Q: The target is a DUF3558 domain-containing protein from Alphaproteobacteria: MAQMPADACGLMSRDEFQALTGRTEYGDPTGMPWSGGTVCGFDNGQIILLTQADSAQVMDRFLANAEKDLVSPRTPVDGLGEGAFSVSFDPENPYQDHGVFVVFGAGPPTVAVTVYAEDGEPAEAALAPAMAVSEAVSAKLP

The starting antibody Fv, numbered sequentially along each chain, is: VH: QVQLVQSGAEVKKPGSSVKVSCKASGGSLNGDYFSWVRQAPGQGLEWMGGILIFFEMKNYAQKFQGRVTITADESTSTAYMELSSLRSEDTAVYYCARSDFLGRPRTFWGQGTLVTVSS VL: DIQMTQSPSSLSASVGDRVTITCRASQSLWKRFNWYQQKPGKAPKLLIYADKKTYSGVPSRFSGSGSGTDFTLTISSLQPEDFATYYCQQNIAYPMTFGQGTKVEIK

Computed backbone of the complex, before any changes:
């Protein structure tokens, strides 16, 4: 891939996401261009591309402000370039899901892949699926 | 519990603009999707657009693209919606709404702001 | 765009009746489907989220059911304060879309 997609859903189909995560996807993924980036929403996660010039700092501010919901430190990951990390989240709020963010990219873009853990699993159980999605997304970006 | 308080009713002339504010109290705008939904008299609910404040990302319904601007001021916990080139069919109650972006979104609504567009 | 079609558009029922409102989505949904109640002059109020979960403070006579494309709101024993318009909503795709509403009138 030679250029950044206008719609993050161009990076991954429903069938690919389901195969990589092992999670059932019921509907087609949804997305649209946003000012500042693009998001593709799946039933079991999201692919977020931040395309602002300061996208890495934008991601850092988001995570700093989400700190109360984070249940792990930022943990370096291999295979997604320098500075890539995972972080687990598990908000006490019963209306929110829990799972893993994997964050990578040159900033810009900064990529965040979210995969939700299943009910009854710890957030960290979503790490392997999130890494699989992230690696596939990374292979499709310039 | 977050409460959303909107600015008061406005009467506007065709061709002008309106800017409606929505202040969150009892919490912050962090991590949330802040959006605007309008309801014309006797009609249903229509999403206009929204903002992910800490991702600094915005989206707009295609119908309003070019006429609506959504902004936020983190320091005052206030979101704004500005609608330009007003027409009589823009007469509606404008609601701000806060949704959890991650997981299973639930939506909390402001009290609504009536905007009347008349000659 | 995901279209949300409610049925019926309106209904009249007596206090104590069981009321059922349906909503059909133009594609499958998962955990991103909500029901709202709106009384005249008031903002919509969340009743059911994540397809069938009852929001805090909502009376137990309200329940949500269904999956995929077909969803149902049930009021097991209609009360006078349940006179309102009810909206379904999907929140998985943009634009976020609502059903056209179902007006419930007490006989």

A: Every structure and outcome here reflects how a prediction model sees the interface, not a laboratory measurement.

Q: What happens with heavy F101M and G103S plus light I92V?

A: Predicted affinity is about unchanged, so the start remains the working design. Heavy residue 101 moves from target Gln46 to Ile48, heavy Ser103 meets target Gln96, and light residue 92 loses its backbone hydrogen bond to target Thr30. Gains and losses may cancel.

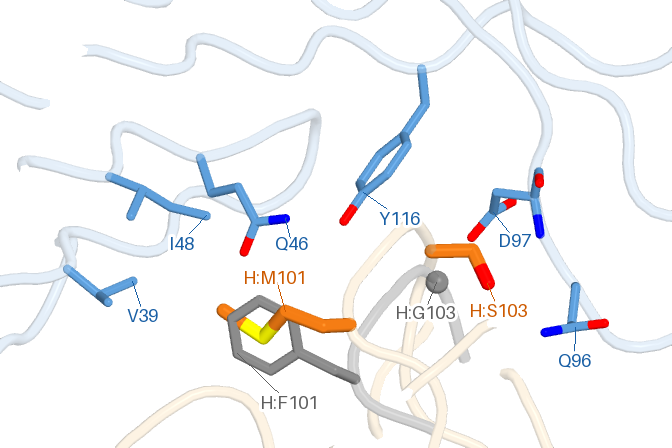
Heavy F101M and G103S near target Gln46, Ile48 and Gln96, with old side chains gray, new ones orange and target residues blue. Only one of the repeated predictions is pictured each time, with dashes for its possible hydrogen bonds; the text follows the consensus of the predictions, so the two can differ.

Q: What about heavy L52R and F55Q?

A: This mutant is far less likely to bind, by the model, and has no reliable placement. Heavy Leu52 originally rests on target Trp34, and heavy Phe55 on target Ile48, Leu50, Met59 and Phe62. Polar replacements probably suit these greasy surfaces poorly.

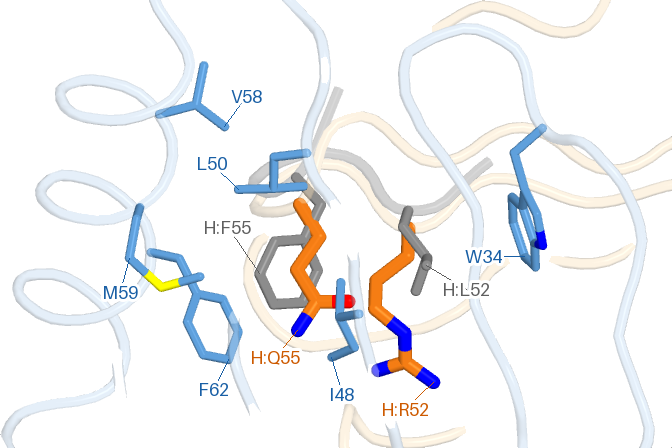
Heavy L52R and F55Q, overlaid on the earlier pose, near target Trp34, Leu50 and Phe62.

Q: And heavy F55W, M57V and R106Y?

A: Predicted affinity decreases sharply, leaving the pose uncertain. Tryptophan may crowd heavy Phe55's site, while valine may lack heavy Met57's reach across target Trp34, Thr38 and Leu50. Replacing heavy Arg106, which lies against target Tyr95, could also contribute.

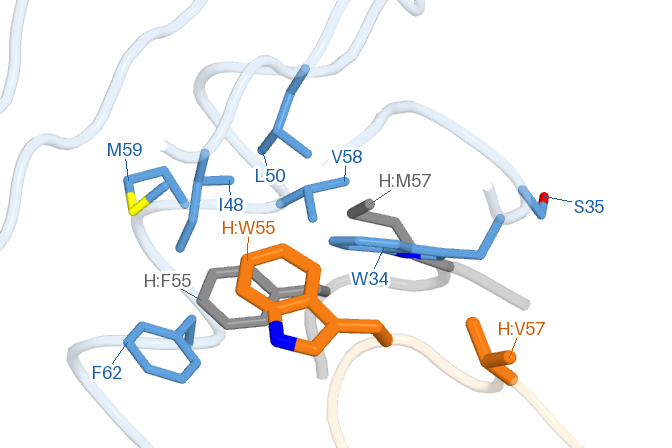
Heavy F55W and M57V near target Trp34, Leu50 and Phe62.

Q: How do heavy F54L and F55Y fare?

A: They are predicted to weaken binding greatly. Both positions keep their partners, including target Phe62, so the contacts offer little explanation. Burying tyrosine's hydroxyl among hydrophobic residues is one possible cost.

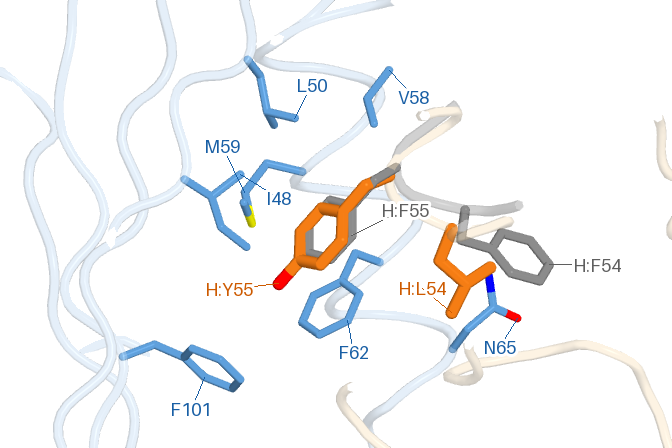
Heavy F54L and F55Y near target Met59, Phe62 and Asn65.

Q: What do heavy Y33R and light R32Q do?

A: The modelled interface deteriorates badly. Heavy Tyr33's packing on target Trp34 disappears, as do light Arg32's glancing contacts with target Asp43, Asp97 and Tyr116. Losing either the ring or the positive charge near those acids could matter.

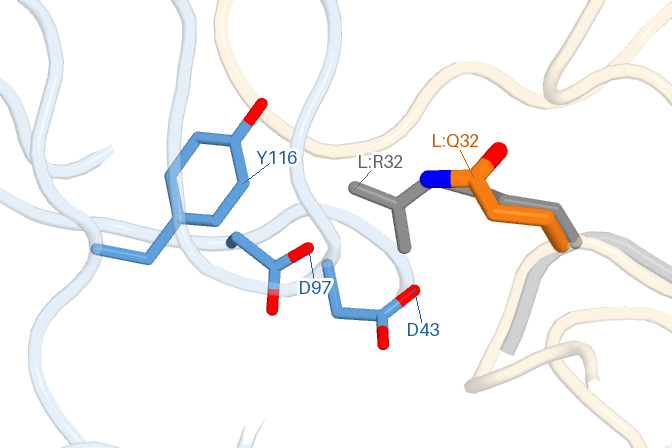
Light R32Q near target Asp43, Asp97 and Tyr116.

Q: How about light Y55N and Y94D?

A: Predicted affinity decreases. Light Asn55 only grazes target Tyr95, where tyrosine sits snugly, and light Asp94 keeps target Met32 but loses Trp34. Reduced aromatic packing is a plausible cause.

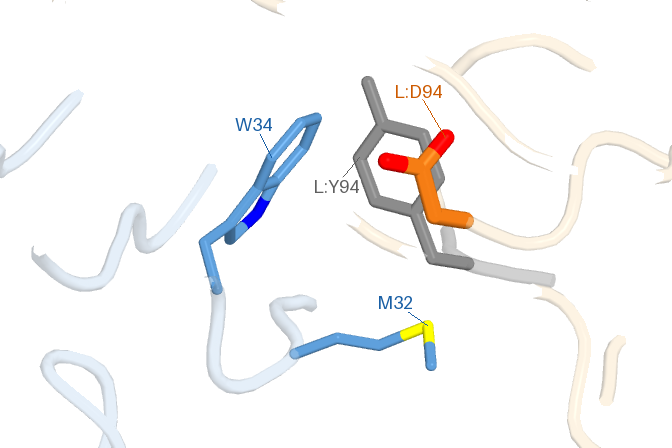
Light Y94D beside target Met32 and Trp34.

Q: And heavy L52G with F55S?

A: Binding is predicted to weaken severely, and no dependable pose emerges. Such small residues presumably leave target Trp34 and the hydrophobic patch around target Leu50 uncovered.

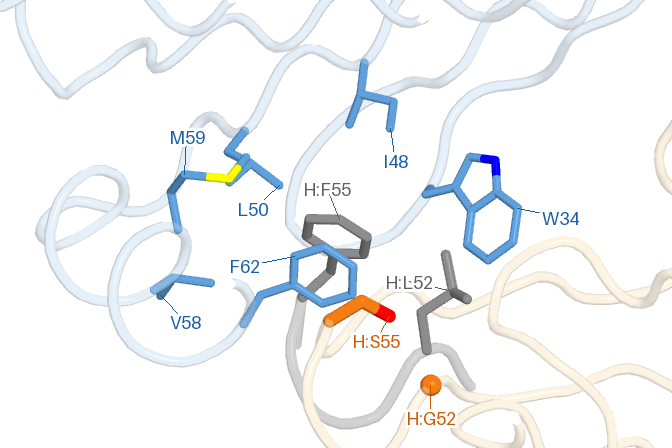
Heavy L52G and F55S, overlaid on the earlier pose, near target Trp34, Leu50 and Phe62.

Q: What comes of heavy G103S with light L29Y?

A: The modelled interface improves, and this becomes the working design. Heavy Ser103 settles against target Gln96, to which heavy Asp100 now hydrogen-bonds. Light residue 29 still only brushes the target, but light Ser28 gains a backbone hydrogen bond with target Gly27. G103S also appears in the earlier neutral mutant, so neither swap earns sole credit.

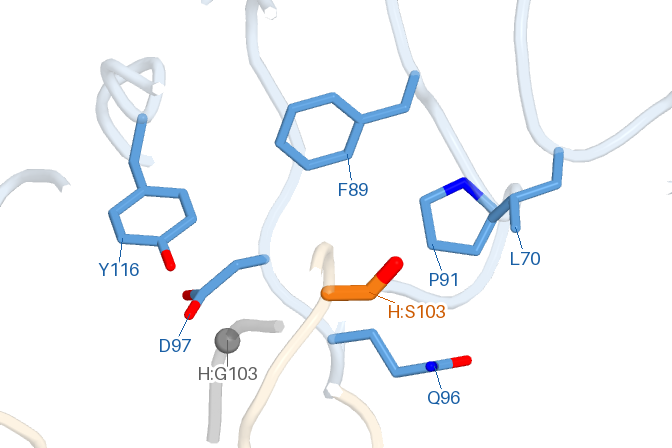
Heavy G103S near target Pro91, Gln96 and Asp97.

Q: From there, what about heavy F101W and S103L with light Y49K?

A: Predicted affinity decreases steeply. Heavy residue 101 leaves target Gln46 and Ile48 for Phe89 and Gln96, while heavy residue 103 leaves target Gln96 for Trp34. The added bulk seems to rearrange this loop, outweighing light Lys49's new hydrogen bond to target Tyr95.

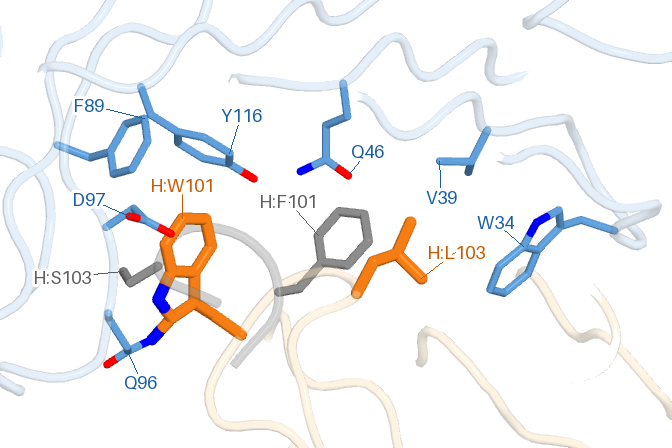
Heavy F101W and S103L among target Trp34, Gln46, Phe89 and Gln96.

Q: What follows from heavy F54V and light W30I?

A: The model makes binding much less likely. Heavy Val54 keeps target Phe62 but trades Asn65 for Arg61, which loses its salt bridge to heavy Glu56. Light residue 30 comes away from target Tyr26. Smaller branched side chains may substitute poorly for broad rings.

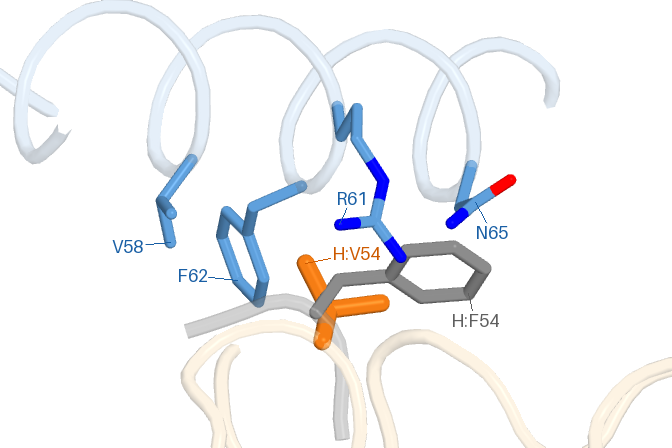
Heavy F54V beside target Arg61, Phe62 and Asn65.

Q: And heavy Y33S, E56P and L102N?

A: The modelled interface deteriorates drastically, with no trustworthy pose. The swaps remove a ring from target Trp34, a charge partner from target Arg61, and a hydrophobic neighbour from target Phe62 and Phe101. Any of these losses could be responsible.

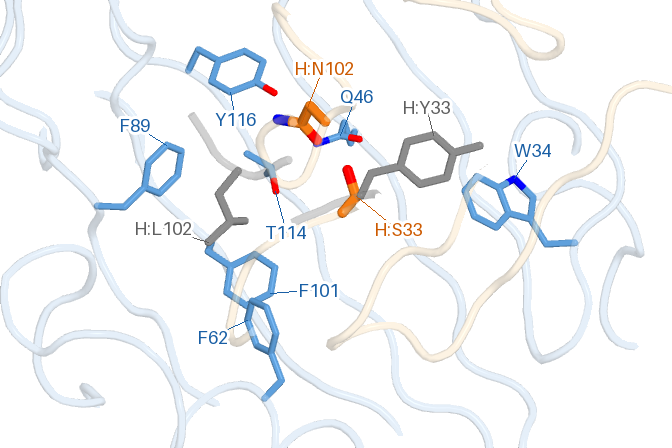
Heavy Y33S and L102N, overlaid on the earlier pose, near target Trp34, Phe62 and Phe101.

Q: How does heavy S103N with light I92W do?

A: It is predicted to weaken binding substantially. The pose shifts: heavy Asn103 leaves target Gln96 to bond with the backbone of Gly41 and Phe42, light residue 92 loses target Asp43, and heavy Leu102 loses both its phenylalanine partners. The new hydrogen bonds apparently cannot repay the lost packing.

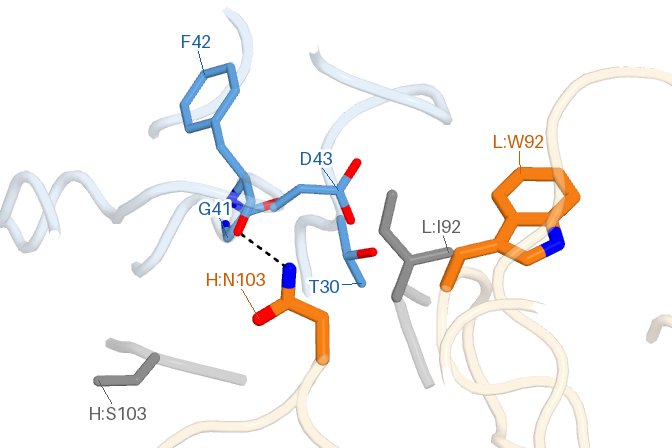
Heavy S103N and light I92W near target Thr30, Gly41 and Phe42, with the old binder overlaid on the new pose.

Q: What about heavy S28N and N59L plus light S28T?

A: Predicted affinity decreases greatly. Heavy Asn28 gains target Lys68 and Asp69, and heavy Leu59 keeps target Met32 and Trp34. Light Thr28 loses the backbone bond to target Gly27, but the contacts hardly explain so large a drop.

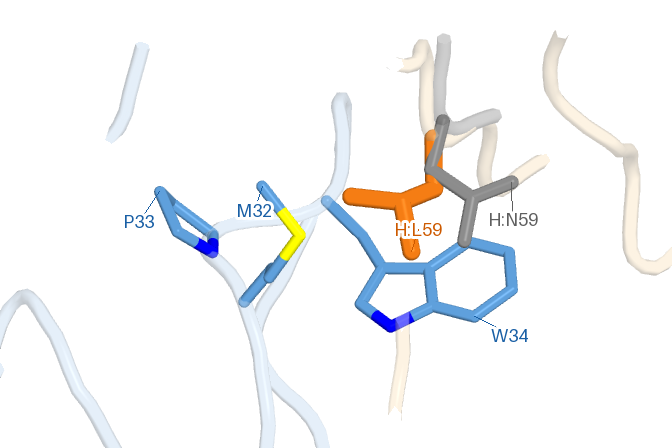
Heavy N59L beside target Met32, Pro33 and Trp34.

Q: And heavy R104E with light R32Y and Y94F?

A: The modelled interface deteriorates. Heavy Arg104's salt bridge to target Asp97 and hydrogen bond to Tyr116 vanish, though light Tyr32 bonds to that aspartate and light Phe94 retains its packing. Glutamate probably fits this acidic area poorly.

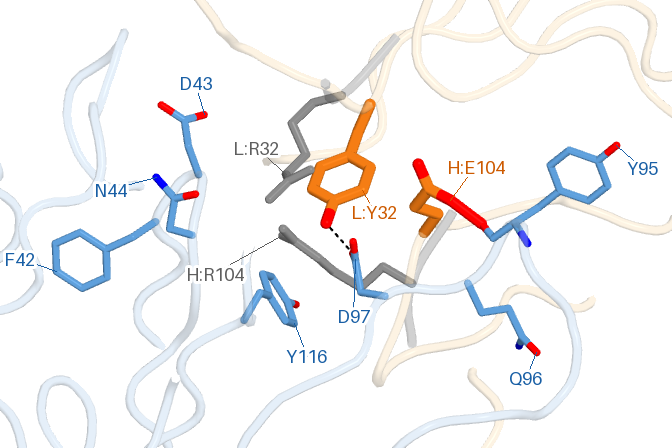
Heavy R104E and light R32Y near target Asp43, Asp97 and Tyr116.

Q: What happens with heavy G31N and K58I plus light P95I?

A: Predicted affinity increases, and all three swaps join the working design. Heavy Asn31 reaches target Phe62 and Ala66, where glycine makes no lasting contact. Heavy Ile58 keeps a backbone bond to target Ser35, and light Ile95 stays on target Met32. Heavy Phe55 and Met57 also pick up target Ile48. Fuller packing may explain the gain, though no swap is tested alone.

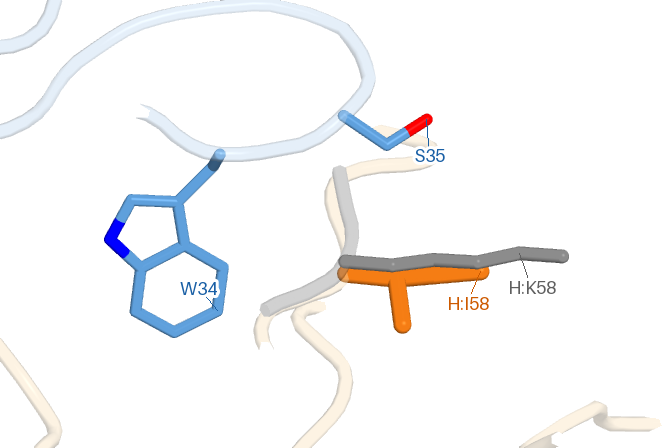
Heavy K58I beside target Trp34 and Ser35.

Q: How about heavy D100N and R106G with light Y94Q?

A: Predicted affinity holds roughly steady, and the working design stays. Both heavy positions lose their hydrogen bonds to target Gln96, suggesting these are dispensable or compensated. Light Gln94 preserves tyrosine's contact with target Trp34 and its hydrogen bond to Gln46.

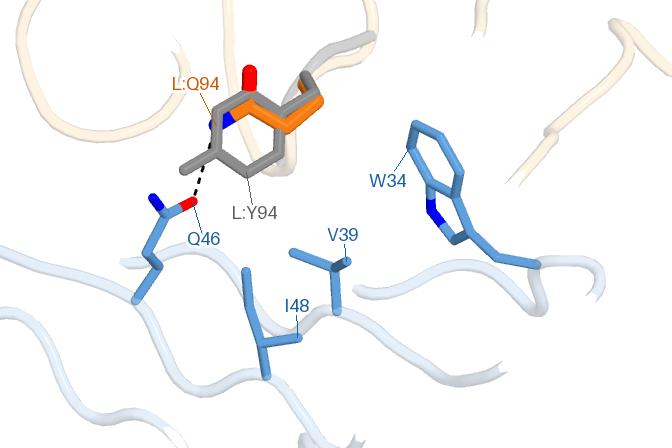
Light Y94Q near target Trp34, Val39 and Gln46.

Q: And heavy D100F and R106F with light Y55Q?

A: This mutant is less likely to bind, by the model. Heavy Phe100 touches target Gln96 without hydrogen bonding, heavy Phe106 finds no stable partner, and light Gln55 stays on target Tyr95. The cost may be indirect, since heavy Ser103 and Arg104 lose their bonds to target Asp97's backbone.

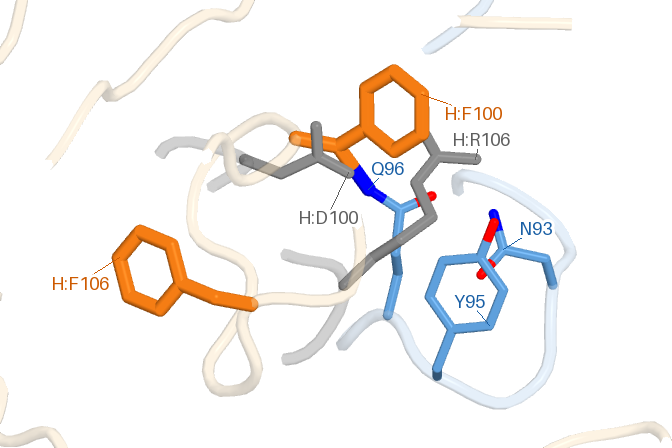
Heavy D100F and R106F near target Asn93, Tyr95 and Gln96.

Q: Which design comes out best overall?

A: The one carrying heavy G31N, K58I and G103S with light L29Y and P95I, whose interface is confidently modelled and far better than the start's: VH: QVQLVQSGAEVKKPGSSVKVSCKASGGSLNNDYFSWVRQAPGQGLEWMGGILIFFEMINYAQKFQGRVTITADESTSTAYMELSSLRSEDTAVYYCARSDFLSRPRTFWGQGTLVTVSS VL: DIQMTQSPSSLSASVGDRVTITCRASQSYWKRFNWYQQKPGKAPKLLIYADKKTYSGVPSRFSGSGSGTDFTLTISSLQPEDFATYYCQQNIAYIMTFGQGTKVEIK

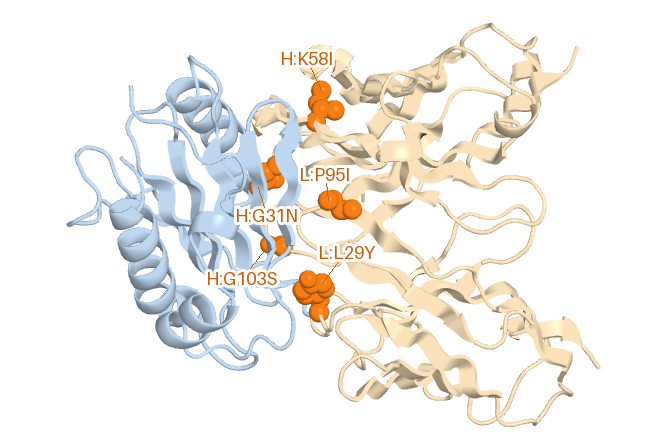
The final complex, with the target pale blue, the binder pale orange and changed side chains as orange spheres.

Q: What does this target want from a binder?

A: The predictions favor a hydrophobic core built on heavy CDR2: phenylalanines at 54 and 55 against target Phe62 and its neighbours, with heavy Leu52 and Met57 on target Trp34. Heavy Asn31, Phe101 and Leu102 extend that packing, while heavy position 58 bonds through its backbone.

Around the core, they favor a small polar residue at heavy 103, and positive charges at heavy 104 and light 31, 32 and 53 near the target's acidic loops. Light Tyr29 and Trp30 lay rings along target residues 26 to 28, and light 94 appears to accept tyrosine or glutamine.

Because the swaps come in groups, individual blame is uncertain. Still, every mutant replacing heavy Phe54 or Phe55 fares far worse in the model. The predictions also discourage stripping packing from target Trp34, enlarging heavy Ser103, or placing an acid beside target Asp97.